The target is a DUF2147 domain-containing protein from Shimia.

Target sequence: MKQILGVVAFGMTVMSGVSAYAEALNCTFPNQKIDGWIRGQVFLKPDGAGAYTVYDSLINQKHGGPIAARVSADNDKRLTVKWTLKRIELRHGDAPRVDYTLNYLKRDGSATINAQAPELNDYNKSSFAGGTFGARGSCQAK

Starting minibinder sequence: WEIRFTKPERMAAILIDKFFSAGGSLESLERVHRALLREYRGDPEAREALREAARKLAPTIRRREQ

Here is the predicted structure of the unmutated complex.
Amino acid sequence: MKQILGVVAFGMTVMSGVSAYAEALNCTFPNQKIDGWIRGQVFLKPDGAGAYTVYDSLINQKHGGPIAARVSADNDKRLTVKWTLKRIELRHGDAPRVDYTLNYLKRDGSATINAQAPELNDYNKSSFAGGTFGARGSCQAK
Amino acid sequence: WEIRFTKPERMAAILIDKFFSAGGSLESLERVHRALLREYRGDPEAREALREAARKLAPTIRRREQ
């Protein structure tokens, strides 16, 4: 009924029908420290335009709310989303940029997340190098 | 390579992480906030940070549920 009603009425008019709302994903990455780069809980919400917003406690600290995630893959097997955080302060340094990639496998709900800093400034040294962190977890459709 | 949080930022991160783990609803926020206030009952600074974090988060969650 919902899709049939939408097809009948919405091609040429303002549709009042309820659009199917793609489910949000609650992603859990267990055993993460509160001061780690990978948050234990990451939330993805469809944005209505074929992409997602992403939200977690570090995003909240930097932005005060959800931010846009870029979709690099979305097929019947996998969703891959990416986002970037800037100017992450560390105990003895900082990361000017941290690039996040989250992969979700639709078959079994498993997920991976990777955080990569191309540049890490170590305040105890005169040089710097990149860093990467990752975790395995799962996402649950909501 | 630990992220540097001020105490208010750390309490906000704890609240948010537990809130999402509990389901991410306004009800979950109230339940988690109350439990954390009990957990930190001997730490007035942490309790104030938790209250402020909950106050700031609630509008975002309310909008998301609408």

All structures and binding outcomes here are computed predictions, not experimental measurements.

## Trial 1: F5M and S21A

For the variant with F5M and S21A, we'd expect binding to be far stronger than the starting design's. In the binder's N-terminal loop, Phe5 rests against target Asp35 and Gln61, whereas Met5 keeps only Asp35. In helix 1, Ala21 touches target Gln41 as serine did.

Elsewhere, binder Arg4 gains a backbone hydrogen bond to target Gln61, and binder Arg10 a salt bridge to target Asp35, while bridges to target Arg39 and Arg91 disappear. Flexible methionine may let the loop settle better, but the two substitutions' effects cannot be separated here. Both are carried forward.

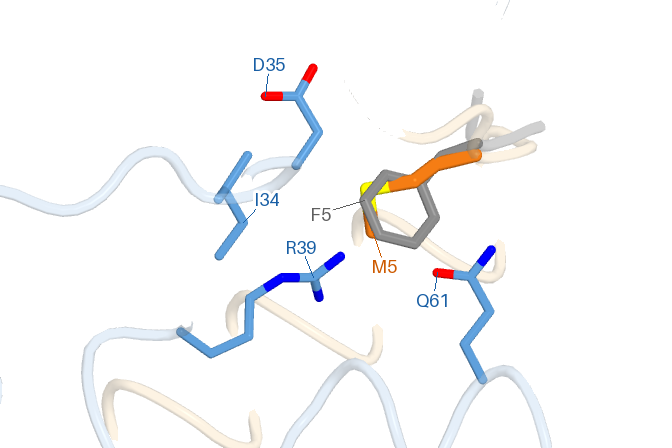
F5M, with the old side chain in gray, the new one in orange, and target Ile34, Asp35, Arg39 and Gln61 in blue. These views use one predicted model apiece and draw its polar contacts as dashes; the text counts only contacts that most of the models share.

## Trial 2: E2F

Carrying E2F, the binder is predicted to bind about as well as the best design so far. This loop position trades a salt bridge with target Lys33 for packing against Lys33 and Arg91. It still touches target Asp35 and keeps its backbone hydrogen bond with Arg91, which suggests that the main chain matters more here than the charge. Glu2 stays.

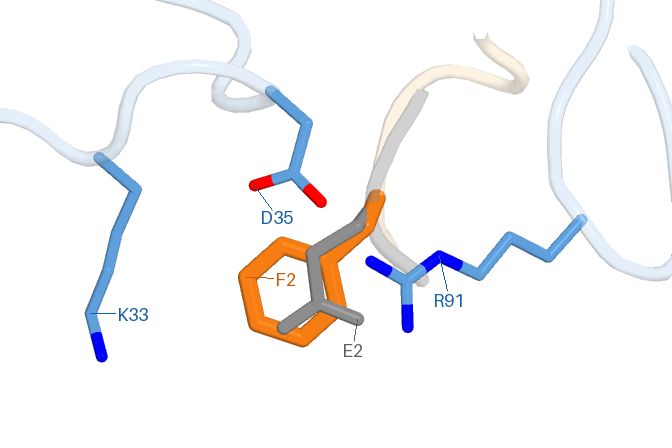
E2F beside target Lys33, Asp35 and Arg91.

## Trial 3: E9Y

Swapping in E9Y is expected to make a far weaker binder. In helix 1, both Glu9 and Tyr9 lie against target Gln61. The losses appear elsewhere: binder Arg10 gives up its salt bridge to target Asp35, and binder Phe20 its packing and backbone hydrogen bond with target Asn26. The bulky ring may shift the helix, or the missing carboxylate may matter. Glu9 is kept.

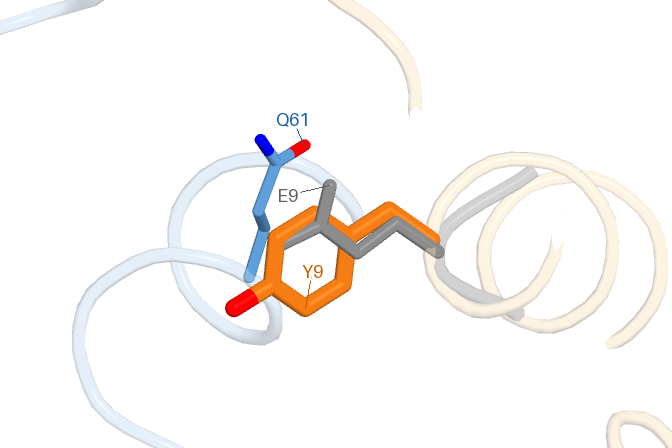
E9Y next to target Gln61.

## Trial 4: M5Y

For the M5Y variant, we'd expect much weaker binding than for the best design so far. Tyr5 keeps methionine's contact with target Asp35, and adds packing against Gln61 and a hydrogen bond to the backbone of Ile34. However, binder Arg4 loses its backbone hydrogen bond to target Gln61, and binder Ile3 leaves target Gly36.

The starting design, with Phe5, also lacks that Arg4 bond. An aromatic ring here plausibly keeps the loop from seating well, despite making contacts of its own. Met5 stays.

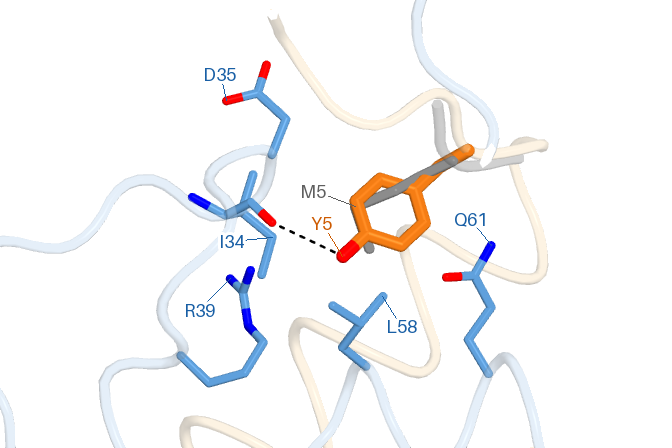
M5Y among target Ile34, Asp35, Arg39, Leu58 and Gln61.

## Trial 5: W1F

With W1F, the modelled binder performs much like the best design so far. Trp1, at the tip of the loop, touches target Leu120 and Phe133, while Phe1 touches Leu120 and Trp37. Both make a backbone hydrogen bond to target Trp37. Either ring seems able to cover this hydrophobic patch, and Trp1 is retained.

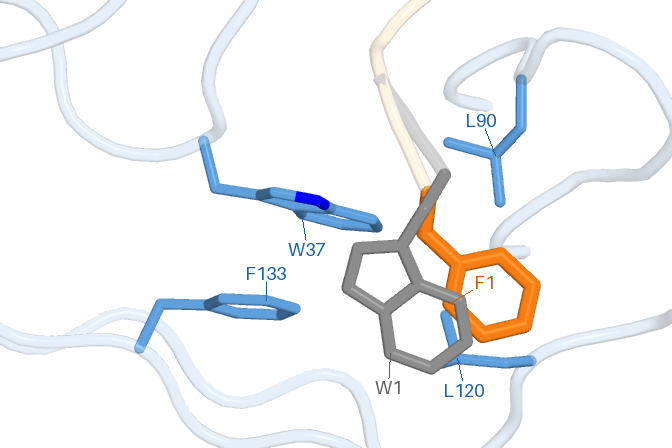
W1F with target Trp37, Leu90, Leu120 and Phe133.

## Trial 6: E9N

Introducing E9N is predicted to weaken binding. The shorter, neutral Asn9 still meets target Gln61, but the salt bridge from binder Arg10 to target Asp35 disappears again, as does the contact between binder Ile3 and target Gly36. Tyrosine and asparagine differ greatly in size yet both lack a charge, so glutamate's charge may help to organize this part of the binder. Glu9 stays.

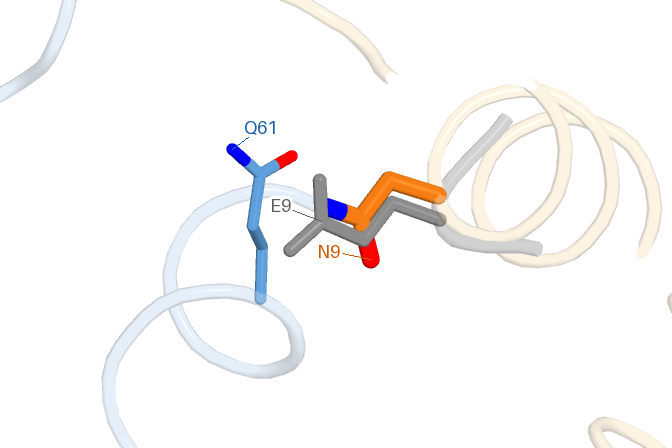
E9N next to target Gln61.

## Trial 7: R4K

For the R4K variant, we'd expect binding on par with the best design so far. Lys4 reproduces arginine's contacts in the loop: backbone hydrogen bonds to target Gln61 and Glu89, and packing against Glu89 and Leu90. Another long, positive side chain apparently serves equally well beside the acidic Glu89. Arg4 is kept.

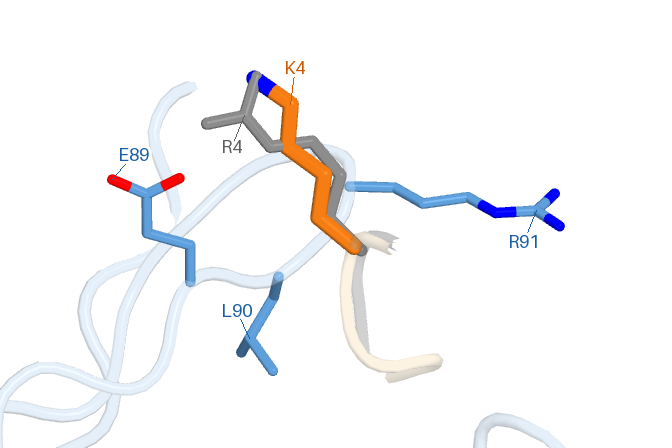
R4K alongside target Glu89, Leu90 and Arg91.

## Trial 8: R10L

Carrying R10L, the binder is expected to roughly match the best design so far. In helix 1, arginine's salt bridge to target Asp35 gives way to leucine's hydrophobic contact with target Ile34, and one may compensate for the other. The bridge is thus replaceable, so its loss may not by itself explain the results at binder position 9. Arg10 remains.

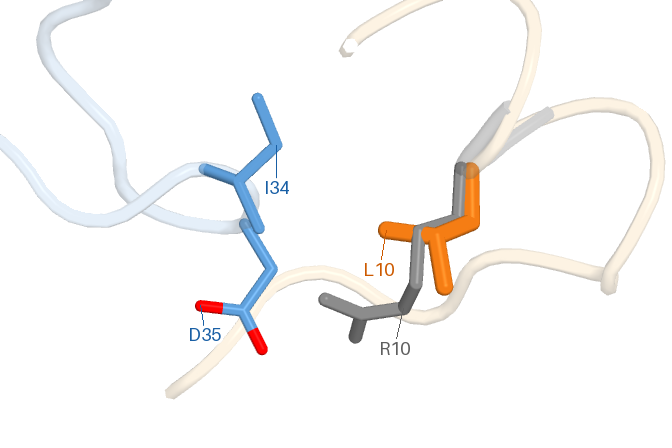
R10L near target Ile34 and Asp35.

## Trial 9: I3Y

Swapping in I3Y leaves a far weaker binder in the prediction. Ile3 reaches from the loop into a largely hydrophobic pocket formed by target Gly36, Trp37, Leu58 and Ile88. Tyr3 keeps those contacts, touches target Leu90 and hydrogen-bonds to target Tyr100.

Meanwhile, binder Arg4 loses contact with target Leu90, and binder Ile16 with target Tyr55. The larger ring with its polar hydroxyl probably suits the pocket poorly, however many residues it reaches. Ile3 stays.

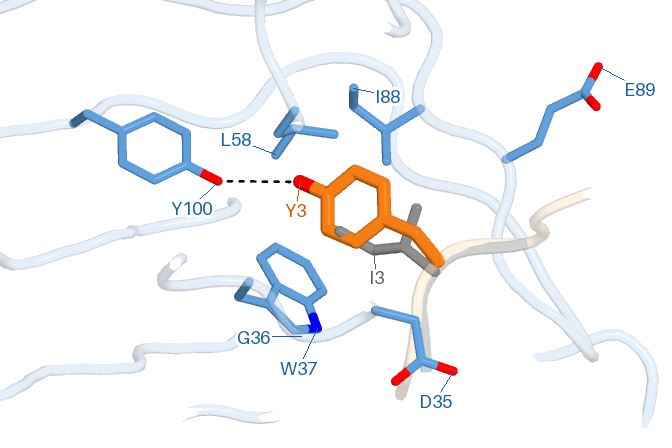
I3Y surrounded by target Gly36, Trp37, Leu58, Ile88 and Tyr100.

## Trial 10: F19T

For the F19T variant, we'd expect stronger binding than for the best design so far. Neither Phe19 nor Thr19, in helix 1, makes a lasting contact with the target, so direct contacts do not explain the gain.

Elsewhere, binder Asp17 gains a hydrogen bond to target Ser57, and binder Glu2 and Thr60 settle against target Arg91 and Tyr55, respectively. Removing a large ring may let the helices sit a little differently. F19T is carried forward.

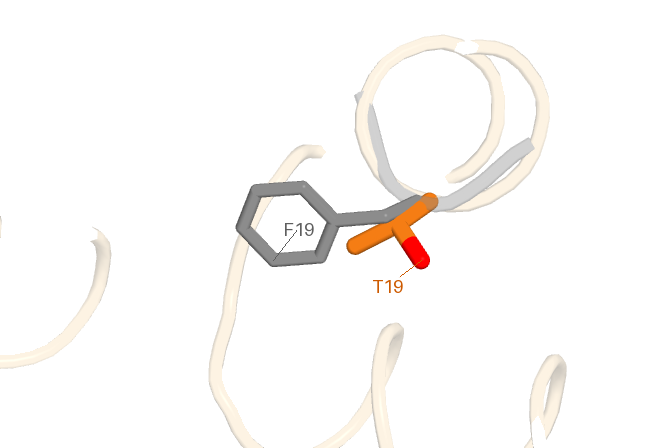
F19T, with no target residue near enough to be drawn.

## Trial 11: A13V and L57K

Carrying A13V and L57K, the binder is predicted to bind far worse than the best design so far. In helix 1, Val13 keeps alanine's contact with target Ile34 and also reaches Ser57. In helix 3, Lys57 lies against target Tyr55 as leucine did, and adds a hydrogen bond to it.

However, binder Arg4 loses its backbone bond to target Gln61, and binder Met5 and Ile16 come away from target Asp35 and Tyr55. Valine may crowd a close approach, or lysine may bring charge to a site better suited to leucine. The trial cannot distinguish these causes, and neither substitution is kept.

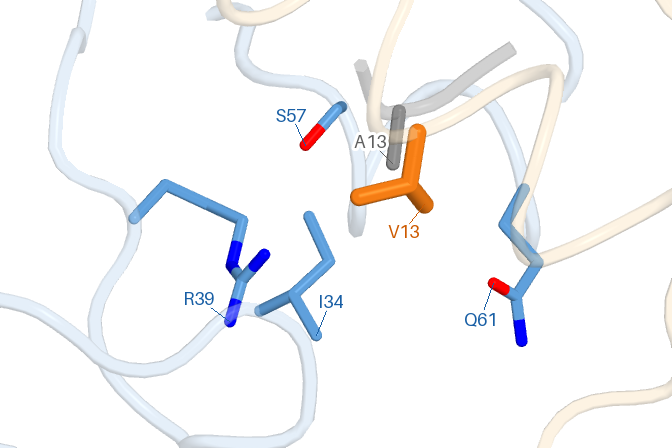
A13V with target Ile34, Arg39, Ser57 and Gln61.

## Trial 12: R64A

Swapping in R64A is expected to make a stronger binder. Near the end of helix 3, both Arg64 and Ala64 touch target Phe43, and the only other change is that binder Glu2 stops packing against target Arg91. These contacts do not account for the improvement. Alanine favors helices and may meet the aromatic surface without the cost of confining a long, charged side chain. R64A is carried forward.

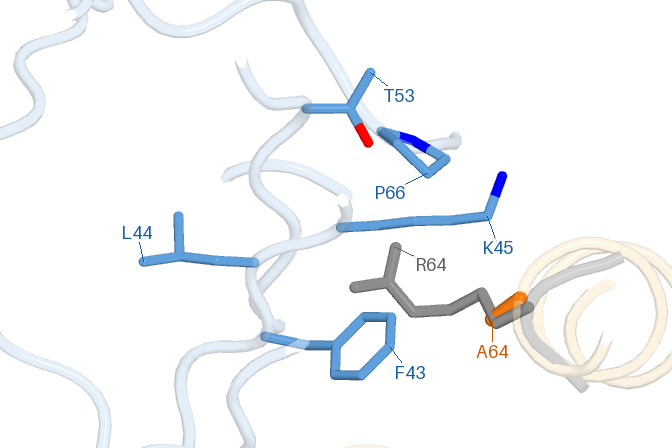
R64A near target Phe43, Leu44, Lys45, Thr53 and Pro66.

## Trial 13: I3E and D17E

For the variant with I3E and D17E, we'd expect weaker binding than for the best design so far. Glu3 keeps the backbone bond with target Asp35 but abandons isoleucine's pocket for a salt bridge with target Arg39 and a hydrogen bond to Gln61. Binder Arg4 loses its own bond to that glutamine.

In helix 1, Glu17 retains aspartate's contacts with target Ile34 and Ser57 and extends to Arg39, Gly40 and Gln41. The vacated hydrophobic pocket seems the likelier cost, although neither substitution is tested alone. Both are dropped.

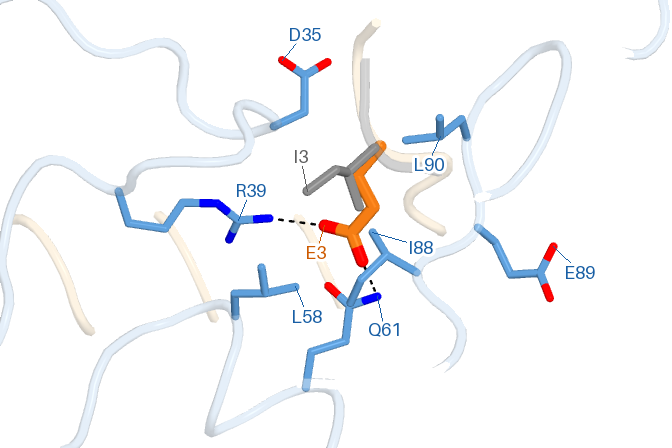
I3E among target Asp35, Arg39, Leu58, Gln61 and Ile88.

## Trial 14: T60V

With T60V, computed binding resembles that of the best design so far. Thr60 and Val60, in helix 3, both rest on target Tyr55 and Pro66. The two side chains have nearly the same shape, so threonine's hydroxyl appears to add little. Thr60 stays.

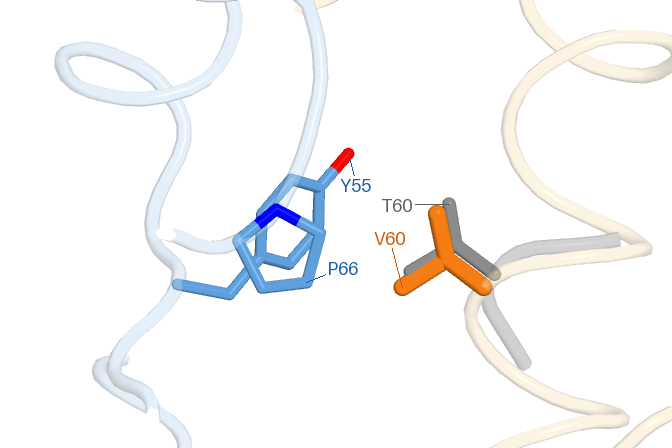
T60V against target Tyr55 and Pro66.

## Trial 15: D17L and L57V

Swapping in D17L and L57V is predicted to leave an about equally good binder. Leu17 gives up aspartate's hydrogen bond to target Ser57, keeps the Ile34 contact and adds Gly40 and Gln41. Binder Leu57 sits against target Tyr55, whereas the shorter Val57 only grazes Tyr55 and Asn60. Both substitutions may be harmless, or a gain at one site may offset a loss at the other. Neither is adopted.

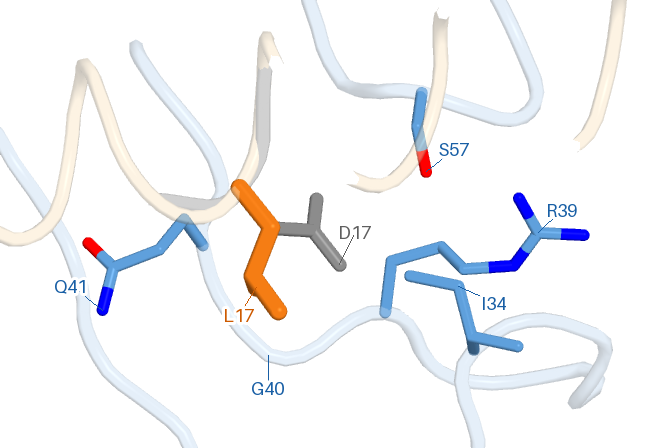
D17L beside target Ile34, Arg39, Gly40, Gln41 and Ser57.

## Trial 16: G23N

For the G23N variant, we'd expect binding comparable to that of the best design so far. Gly23, in the loop after helix 1, makes a backbone hydrogen bond to target Lys142, while Asn23 merely brushes target Asn26 and Lys142. That peripheral bond seems to contribute little, perhaps because water can replace it. Gly23 is retained.

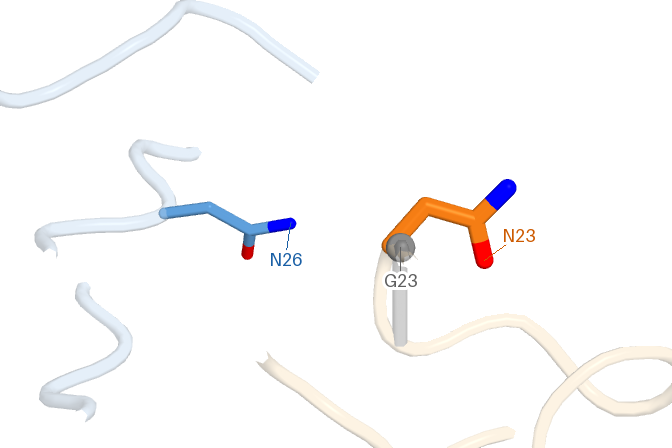
G23N near target Asn26.

## Trial 17: S25H

Carrying S25H, the binder is predicted to bind much like the best design so far. Ser25, in the same loop, has no persistent target contact, and His25 only just reaches target Lys142. The position probably lies too far out to have much influence. Ser25 stays.

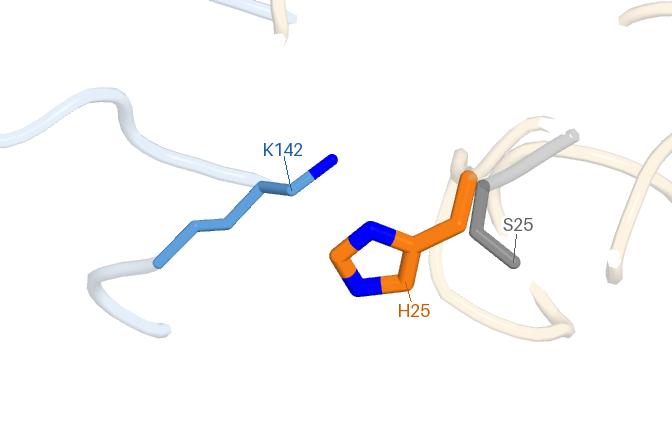
S25H near target Lys142.

## What the predictions favor

The best design overall is the one from trial 12, carrying F5M, F19T, S21A and R64A. It is predicted to bind far better than the starting design, and its interface is modelled with confidence.

Final sequence: WEIRMTKPERMAAILIDKTFAAGGSLESLERVHRALLREYRGDPEAREALREAARKLAPTIRRAEQ

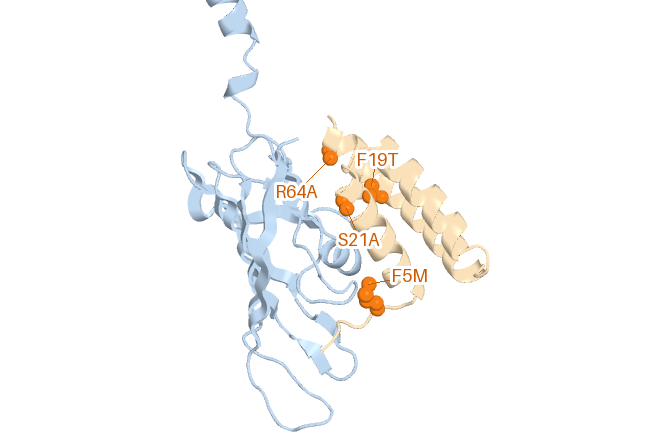
The final complex, with the target in pale blue, the binder in pale orange, and side chains that differ from the start as orange spheres.

The predictions favor a binder whose N-terminal loop hydrogen-bonds through its backbone to target Asp35, Trp37, Gln61, Glu89 and Arg91. Binder position 3 does best with the branched, hydrophobic isoleucine in the pocket by target Trp37, Leu58 and Ile88, and position 5 with flexible methionine. Position 1 accepts tryptophan or phenylalanine, position 2 glutamate or phenylalanine, and position 4 arginine or lysine.

In helix 1, glutamate is preferred at position 9, beside target Gln61. The best design also sets binder Ala13 and Ile14 against target Ile34, Ala21 against target Gln41, and the hydrophobic Ile16 and Phe20 around target Tyr55, although positions 14, 16 and 20 are never varied. In helix 3, binder Leu57 and Thr60 meet the same tyrosine. Smaller residues are favored at position 64, where alanine faces target Phe43, and at position 19, where threonine helps without steady contact.

The predictions argue against tyrosine at binder positions 3, 5 and 9, asparagine at position 9, and the pairs A13V with L57K and I3E with D17E. Several of these add hydrogen bonds yet lower predicted binding, so a new contact appears to be worth less here than keeping the loop and helix 1 well seated.